# Fitting a minibinder to a bacterial Roadblock/LAMTOR2 domain

The target is a Roadblock/LAMTOR2 domain-containing protein from a Gammaproteobacteria bacterium, and the starting design is a minibinder of 91 residues.

Target sequence: MSRNEIDGKLRSELRSILKKMNSLSSSIEASAVTTTDGIVLASELGKGIDPDRFGAMCATLLALSKRAVKETSRGELKLVLVQGSEGAMLVVQIENKGVLALSTNPKANLGMIFFEAKKTATEISSLL

Starting design: DSDDLKYVQIRLKDPPVSIDLVFEGDEVDVFIQQLDDNGEYEKLLAVLFIPLKKKLSDEEIKKVVEEIIEEAKGKEPEEVVDIVEDILKKA

The binder lays four strands against a target helix that includes L110, G111, M112, F114, F115, K118, K119 and T122. It also reaches two target loops, one carrying K107, A108 and N109, the other K78 and L79. Throughout, residues numbered below 50 are the binder's, and those from 78 upward are the target's.

On the first strand, L5 rests against F115, K118 and K119, while Y7 contacts M112 and F115 and hydrogen-bonds to N109. On the second, D20 covers G111 and V22 meets F115. The third sets F31 among L79, L110, G111 and F114, and the fourth brings L44 to L110 and F49 to K78 and L79. Salt bridges link E24 and D29 to K118, and E27 to K78.

All structures here are models, and every outcome comes from a computed interface score, not a measured affinity. Each candidate is made from and compared with the template, the best design so far, which is initially the starting design.

## 1. Positions 7 and 40

The first candidate changes Y to Q at position 7 and E to Y at position 40. Predicted affinity decreases sharply.

Q7 keeps the contact with the target's F115 but loses both M112 and the hydrogen bond to N109. In a binder loop, Y40 settles against K107, which E40 only grazed. The thinner coverage of the helix is a plausible cause, although the two mutations cannot be separated here. Neither is kept.

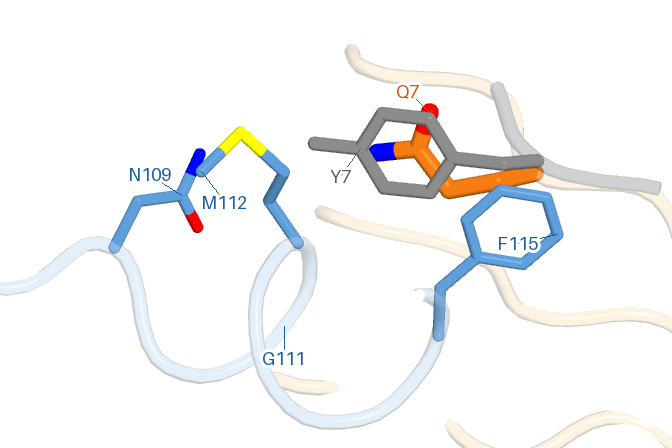
Y to Q at position 7, with the old side chain in gray, the new one in orange, and target residues N109, G111, M112 and F115 in blue. Each close-up shows one of several predicted models, with close polar atoms joined by dashes; some don't hold up in repeat predictions, and the text doesn't count them.

## 2. Position 20

Changing D to Y at position 20 leaves predicted affinity about where it was.

The aspartate covers G111, whereas the larger tyrosine also reaches N109 and M112. Meanwhile, the binder's Y7 loses M112 and S2 loses T122. The ring may simply take over surface that a neighbor already covered, for little net gain. The template stays.

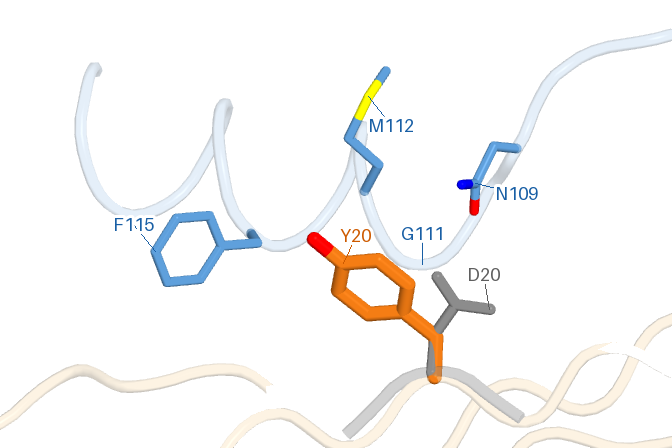
D to Y at position 20, with target residues N109, G111, M112 and F115.

## 3. Positions 9 and 41

Q to F at position 9 is paired with Y to I at position 41, and the predicted effect is neutral.

Either residue at position 9 only brushes the target's N109. Y41 lies along K107, A108 and N109 and hydrogen-bonds to N109, but I41 retains just K107. D20 and Q33 form new hydrogen bonds to N109, perhaps compensating, while Q33 loses L110 and S2 loses T122. The pair is set aside.

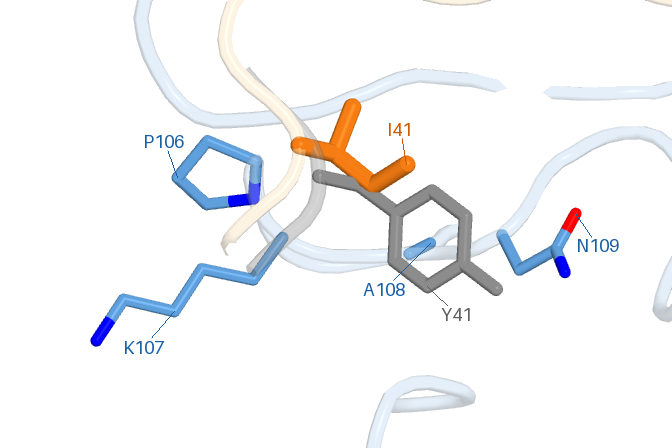
Y to I at position 41, with target residues P106, K107, A108 and N109.

## 4. Positions 2 and 41

With S to L at position 2 and Y to P at position 41, the candidate is expected to be a stronger binder.

Both positions lie in binder loops. L2 keeps the serine's contact with T122 and adds K119, whose long hydrocarbon stem suits a nonpolar partner. P41 gives up the hydrogen bond to N109 yet still lies against K107, A108 and N109. Because proline restricts the backbone, it may also steady its loop. Either mutation could account for the gain, and both enter the template.

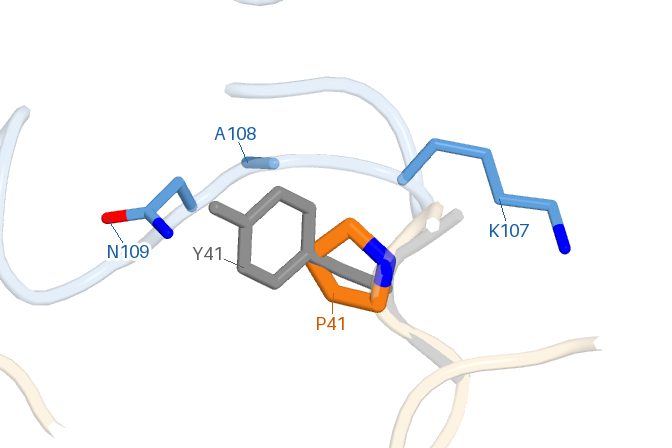
Y to P at position 41, beside target residues K107, A108 and N109.

## 5. Position 7

Y to Q at position 7, now on its own, has a negative predicted effect.

In this template, Y7 contacts the target's M112 and F115 without a hydrogen bond to N109. Q7 holds only F115. The cost therefore seems to come from uncovering the methionine, a nonpolar surface that a polar amide suits poorly. Y7 stays.

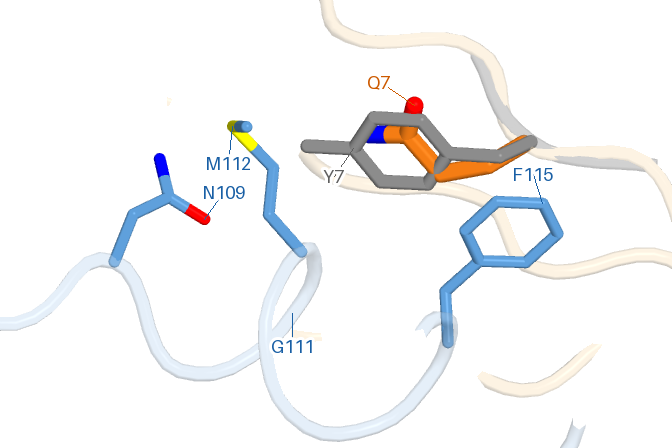
Y to Q at position 7, shown with N109, G111, M112 and F115 of the target.

## 6. Position 7

The next candidate carries Y to S at position 7 and is inferior by the score.

The short serine touches F115 but does not reach M112, and the binder's P41 also loses N109. Two polar side chains of different sizes have now given up the same methionine contact, which strengthens the inference that it matters. The tyrosine is retained.

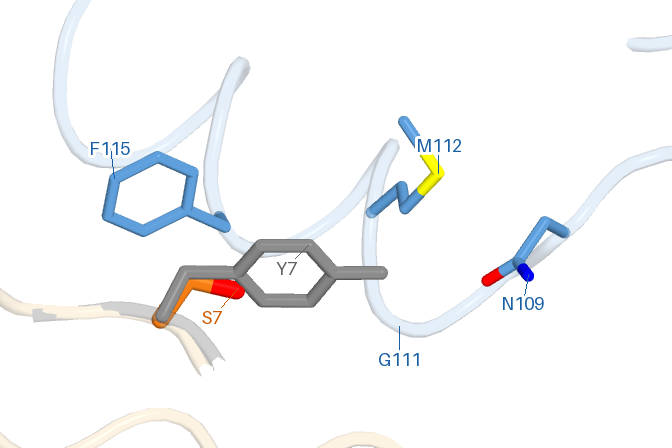
Y to S at position 7, near target residues N109, G111, M112 and F115.

## 7. Position 44

Predicted affinity decreases with L to F at position 44, on the fourth strand.

Both side chains rest on the target's L110, so the contacts do not explain the result. A flat, rigid ring may fit this spot less comfortably than a branched leucine, and its extra bulk finds no new partner. L44 remains.

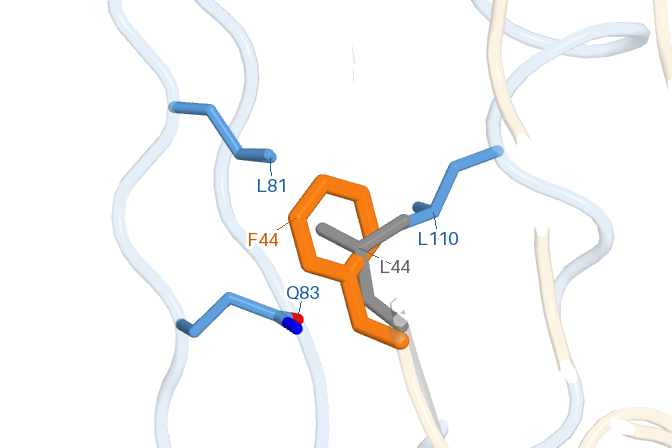
L to F at position 44, with target residues L81, Q83 and L110.

## 8. Position 7

Y to L at position 7 produces a candidate that is comparable by the score.

Leucine preserves the contacts with both M112 and F115, and the binder's D20 gains a hydrogen bond to the M112 backbone. Apparently neither the ring nor the hydroxyl is required, provided the side chain spans those two target residues. A tie does not replace the template.

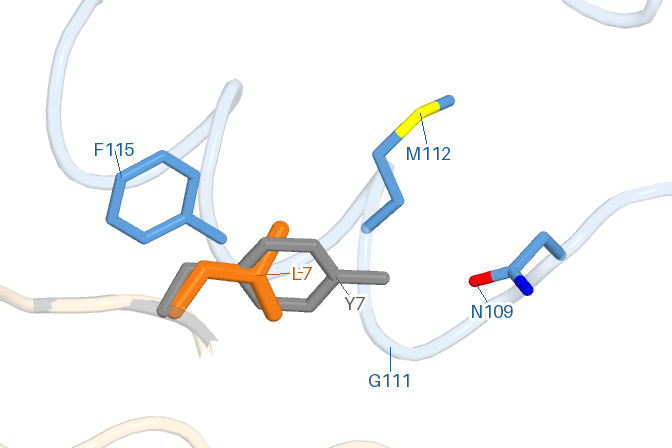
Y to L at position 7, alongside target residues N109, G111, M112 and F115.

## 9. Positions 20 and 36

D to T at position 20 comes with D to Y at position 36, and the predicted effect is strongly negative.

T20 still covers the target's G111 and adds a hydrogen bond to N109, as does Q9. Y36, however, makes no lasting contact where D36 formed a salt bridge with K107, and P41 loses A108 and N109. A disturbed fit between the binder's loop and the target's could be responsible, but neither mutation is isolated. Both are dropped.

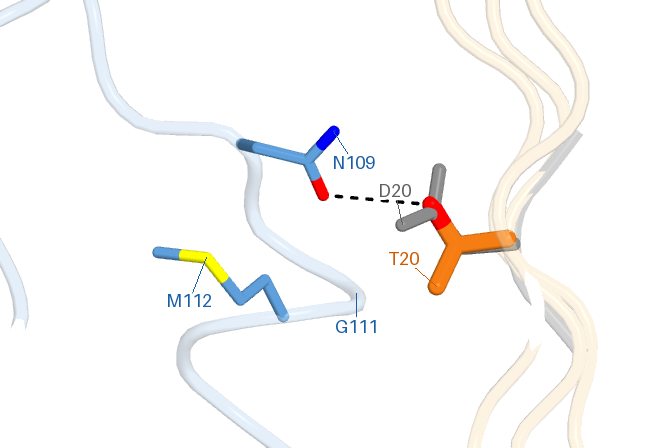
D to T at position 20, with target residues N109, G111 and M112.

## 10. Position 31

F to A at position 31 is expected to make a much weaker binder.

F31 contacts L79, L110, G111 and F114 together. Since glycine has no side chain, G111 leaves room for a ring to lie close to the helix among nonpolar neighbors. Alanine only skims G111, probably leaving that space unfilled. S18 gains a hydrogen bond to N109 and F49 reaches F114, while P41 loses A108, and these adjustments do not make up the loss. F31 stays.

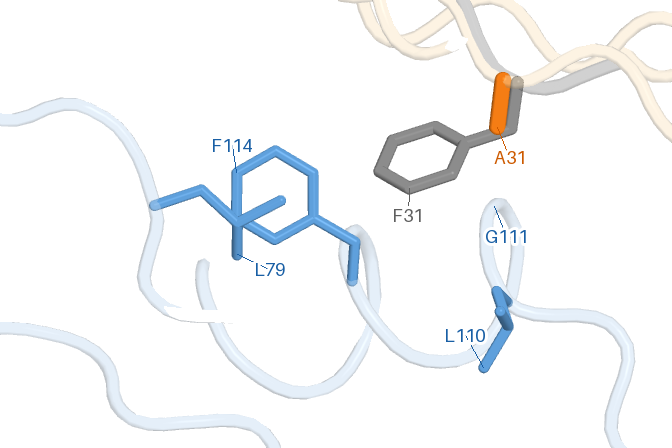
F to A at position 31, among target residues L79, L110, G111 and F114.

## 11. Position 7

Predicted affinity holds steady after Y to F at position 7.

Without the hydroxyl, the ring keeps the target's M112 and F115 and adds G111. D20 also hydrogen-bonds to the backbone of G111 and M112. These additions bring no clear benefit, and the result again suggests that the hydroxyl is dispensable. The template is unchanged.

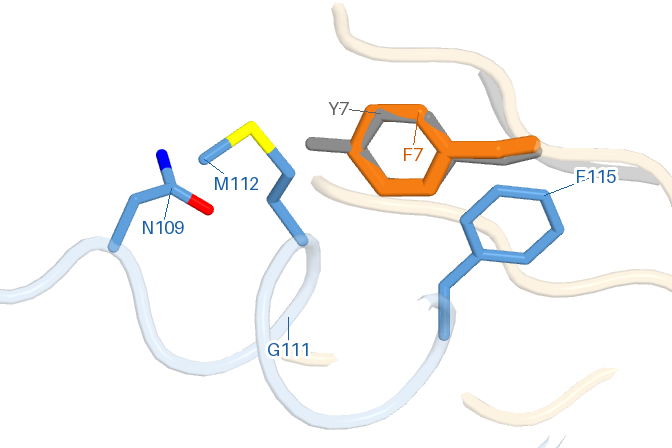
Y to F at position 7, facing target residues N109, G111, M112 and F115.

## 12. Position 42

For E to Q at position 42, the predicted effect is negligible.

Neither side chain at this fourth-strand position makes a persistent contact with the target. Removing a charge that has no steady partner there would be expected to matter little. The mutation is not adopted.

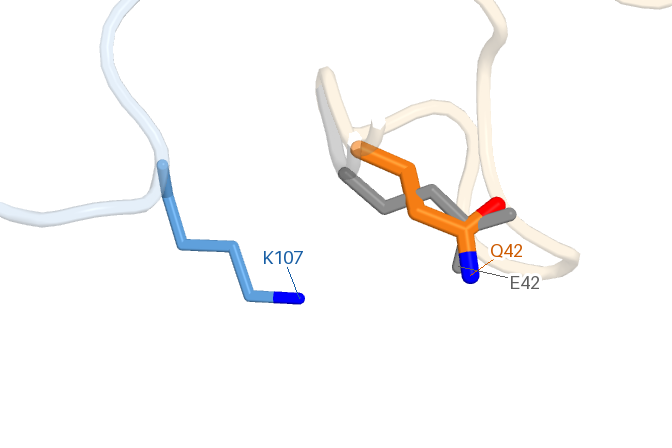
E to Q at position 42, shown with the target's K107.

## 13. Positions 24 and 36

This candidate combines E to Q at position 24 with D to N at position 36, and is level with the template by the score.

Both mutations turn an acid into an amide. Q24 replaces the salt bridge to K118 with a hydrogen bond, while N36 loses the bridge to K107 altogether. Exposed salt bridges often contribute little because water competes for both charges. Losing the K107 bridge therefore seems insufficient to explain the large drop in candidate 9. Both acids stay.

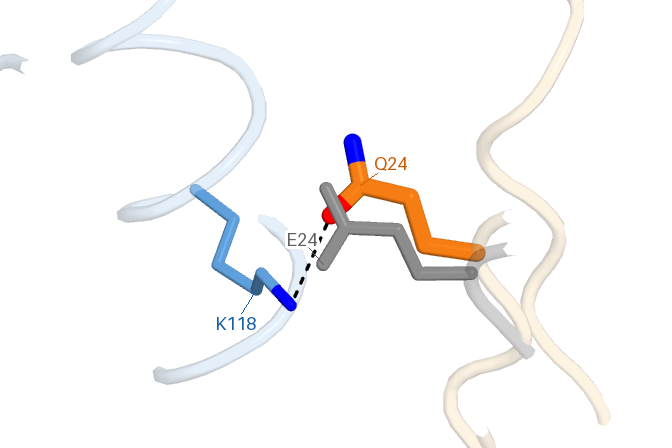
E to Q at position 24, beside the target's K118.

## 14. Position 29

With D to Y at position 29, on the third strand, predicted affinity increases.

In the template, D29 lies against the target's F114, placing a charge beside a nonpolar ring. Y29 keeps that contact, extends along K78 and hydrogen-bonds to the K78 backbone. Tyrosine plausibly suits this site because it offers both a ring for the nonpolar surface and a hydroxyl for the loop.

Elsewhere, Y7 gains G111, V22 gains F114, and D20 hydrogen-bonds to the M112 backbone, although F49 loses L79. This candidate becomes the template.

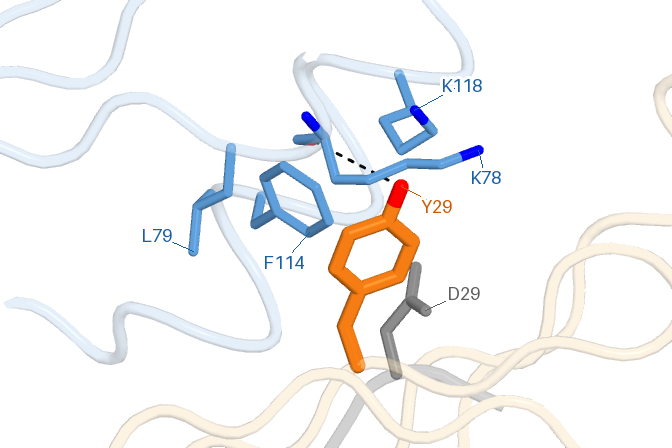
D to Y at position 29, with target residues K78, L79, F114 and K118.

## 15. Position 20

D to S at position 20 makes no clear difference to predicted affinity.

S20 still covers G111 but hydrogen-bonds to N109 instead of the M112 backbone, where Y7 now forms a bond. The polar groups here seem able to trade partners at little cost. D20 is kept.

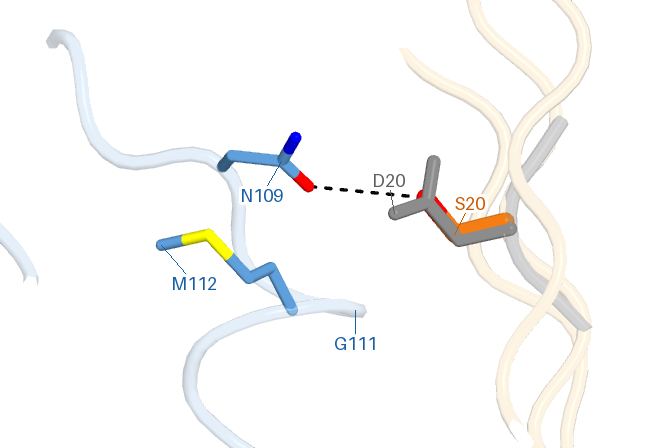
D to S at position 20, near target residues N109, G111 and M112.

## 16. Position 31

The candidate with F to R at position 31 is far inferior by the score.

No reliable binding arrangement emerges, so the arginine's contacts cannot be described. In the phenylalanine's place, it would bring a charge among the target's L79, L110, G111 and F114, which is probably costly. Together with the alanine result, this suggests a need for both bulk and nonpolar character. The template keeps F31.

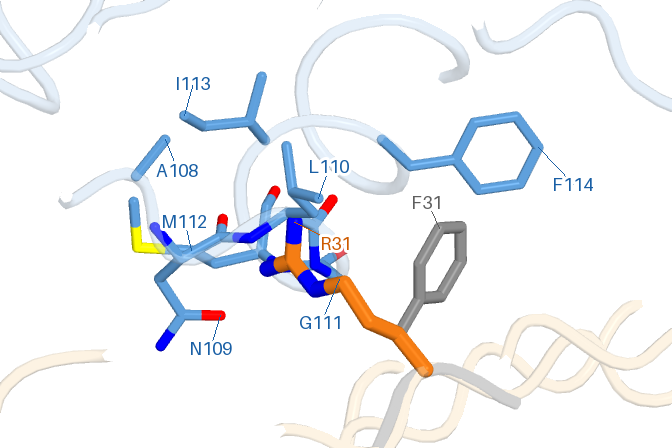
F to R at position 31, laid onto the earlier design's pose, with target residues A108 through F114.

## 17. Positions 2 and 7

L to S at position 2 and Y to L at position 7 together have a neutral predicted effect.

The restored serine loses the target's K119 and only grazes T122. L7 gives up G111 but holds M112 and F115. Since L7 alone was neutral earlier, L2 appears to contribute little. That hints that P41 mattered more in candidate 4, although the proline is never tested alone. Neither mutation is carried forward.

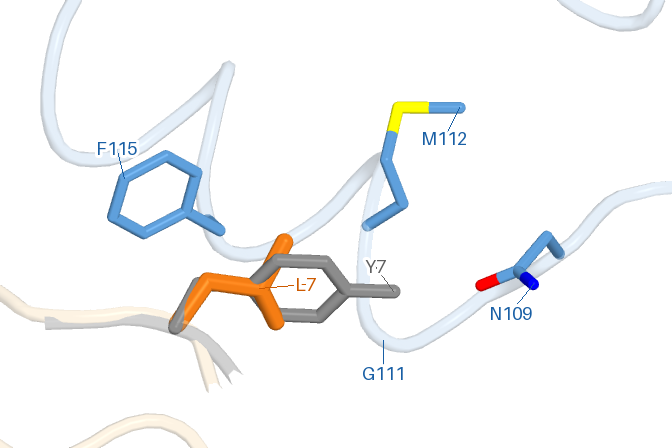
Y to L at position 7, with N109, G111, M112 and F115 of the target.

## 18. Position 22

After V to I at position 22, the design is expected to bind about as well as before.

The slightly larger isoleucine keeps F114 and F115 and reaches G111, while Y7 loses its own contact with that glycine. As in candidate 2, coverage seems to pass between binder neighbors without growing. V22 remains.

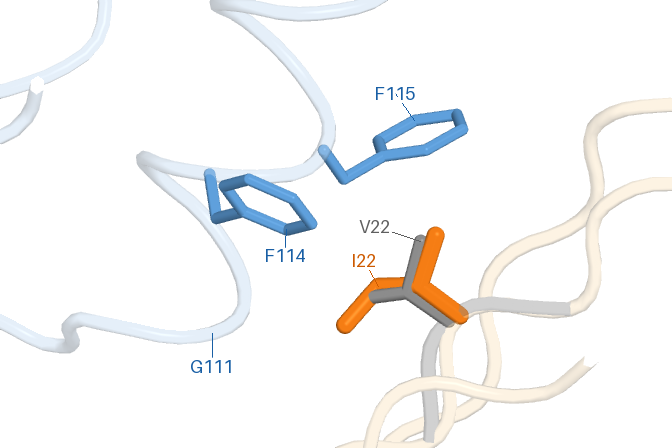
V to I at position 22, against target residues G111, F114 and F115.

## 19. Positions 7 and 36

Y to R at position 7 is joined by D to E at position 36, and predicted affinity is essentially unchanged.

R7 loses G111 but contacts both M112 and F115, presumably through its long hydrocarbon stem, with the charged tip free to face water. E36 preserves the salt bridge to K107, and D20 loses its bond to the M112 backbone. Although the mutations come as a pair, the result fits the idea that reach matters at position 7. The template stays.

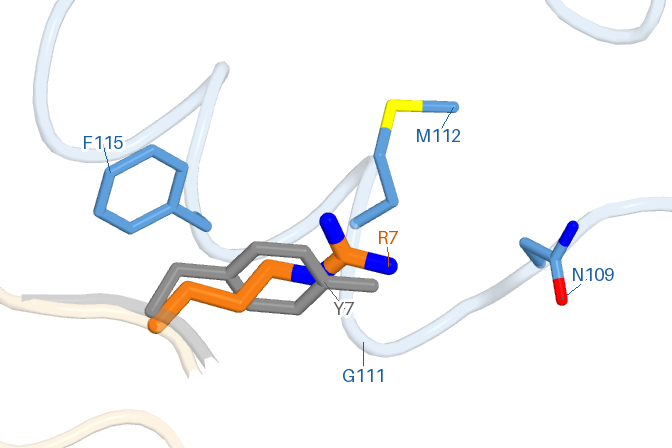
Y to R at position 7, beside target residues N109, G111, M112 and F115.

## What this target wants from a binder

The best design overall is candidate 14, which carries S to L at position 2, D to Y at position 29 and Y to P at position 41. Its interface is modelled with confidence, and it is expected to be a much stronger binder than the starting design.

Final design: DLDDLKYVQIRLKDPPVSIDLVFEGDEVYVFIQQLDDNGEPEKLLAVLFIPLKKKLSDEEIKKVVEEIIEEAKGKEPEEVVDIVEDILKKA

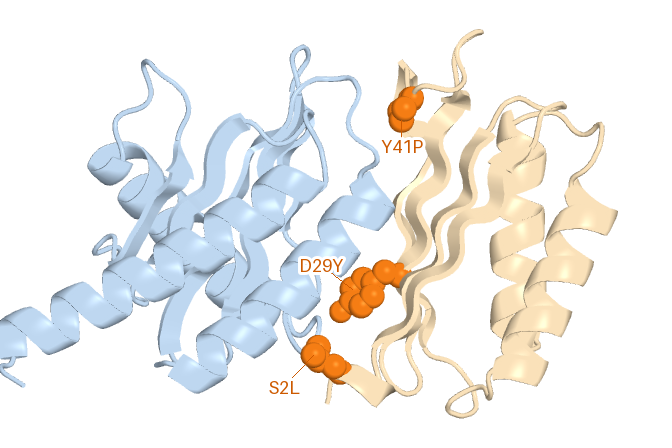
The whole final complex, with the target in pale blue, the binder in pale orange, and side chains that differ from the start as orange spheres.

The predictions favor close coverage of the target's nonpolar helix face and the loop beside it. Position 31 calls for a large nonpolar side chain among L79, L110, G111 and F114, and phenylalanine is far ahead of alanine or arginine. At position 29, tyrosine is preferred to aspartate, apparently because it links F114 to the K78 backbone.

Position 7 does best with a side chain spanning M112 and F115. Tyrosine, phenylalanine and leucine all serve, as does arginine in the one pairing tried. Leucine is preferred to phenylalanine at position 44, against L110. The pair L2 and P41 is also favored, with indirect evidence pointing to the proline.

The predictions allow more freedom elsewhere: aspartate, serine or tyrosine at position 20, valine or isoleucine at position 22, and amides in place of the acids at positions 24, 36 and 42. They argue against shrinking or charging position 31, putting glutamine or serine at position 7, and combining T20 with Y36.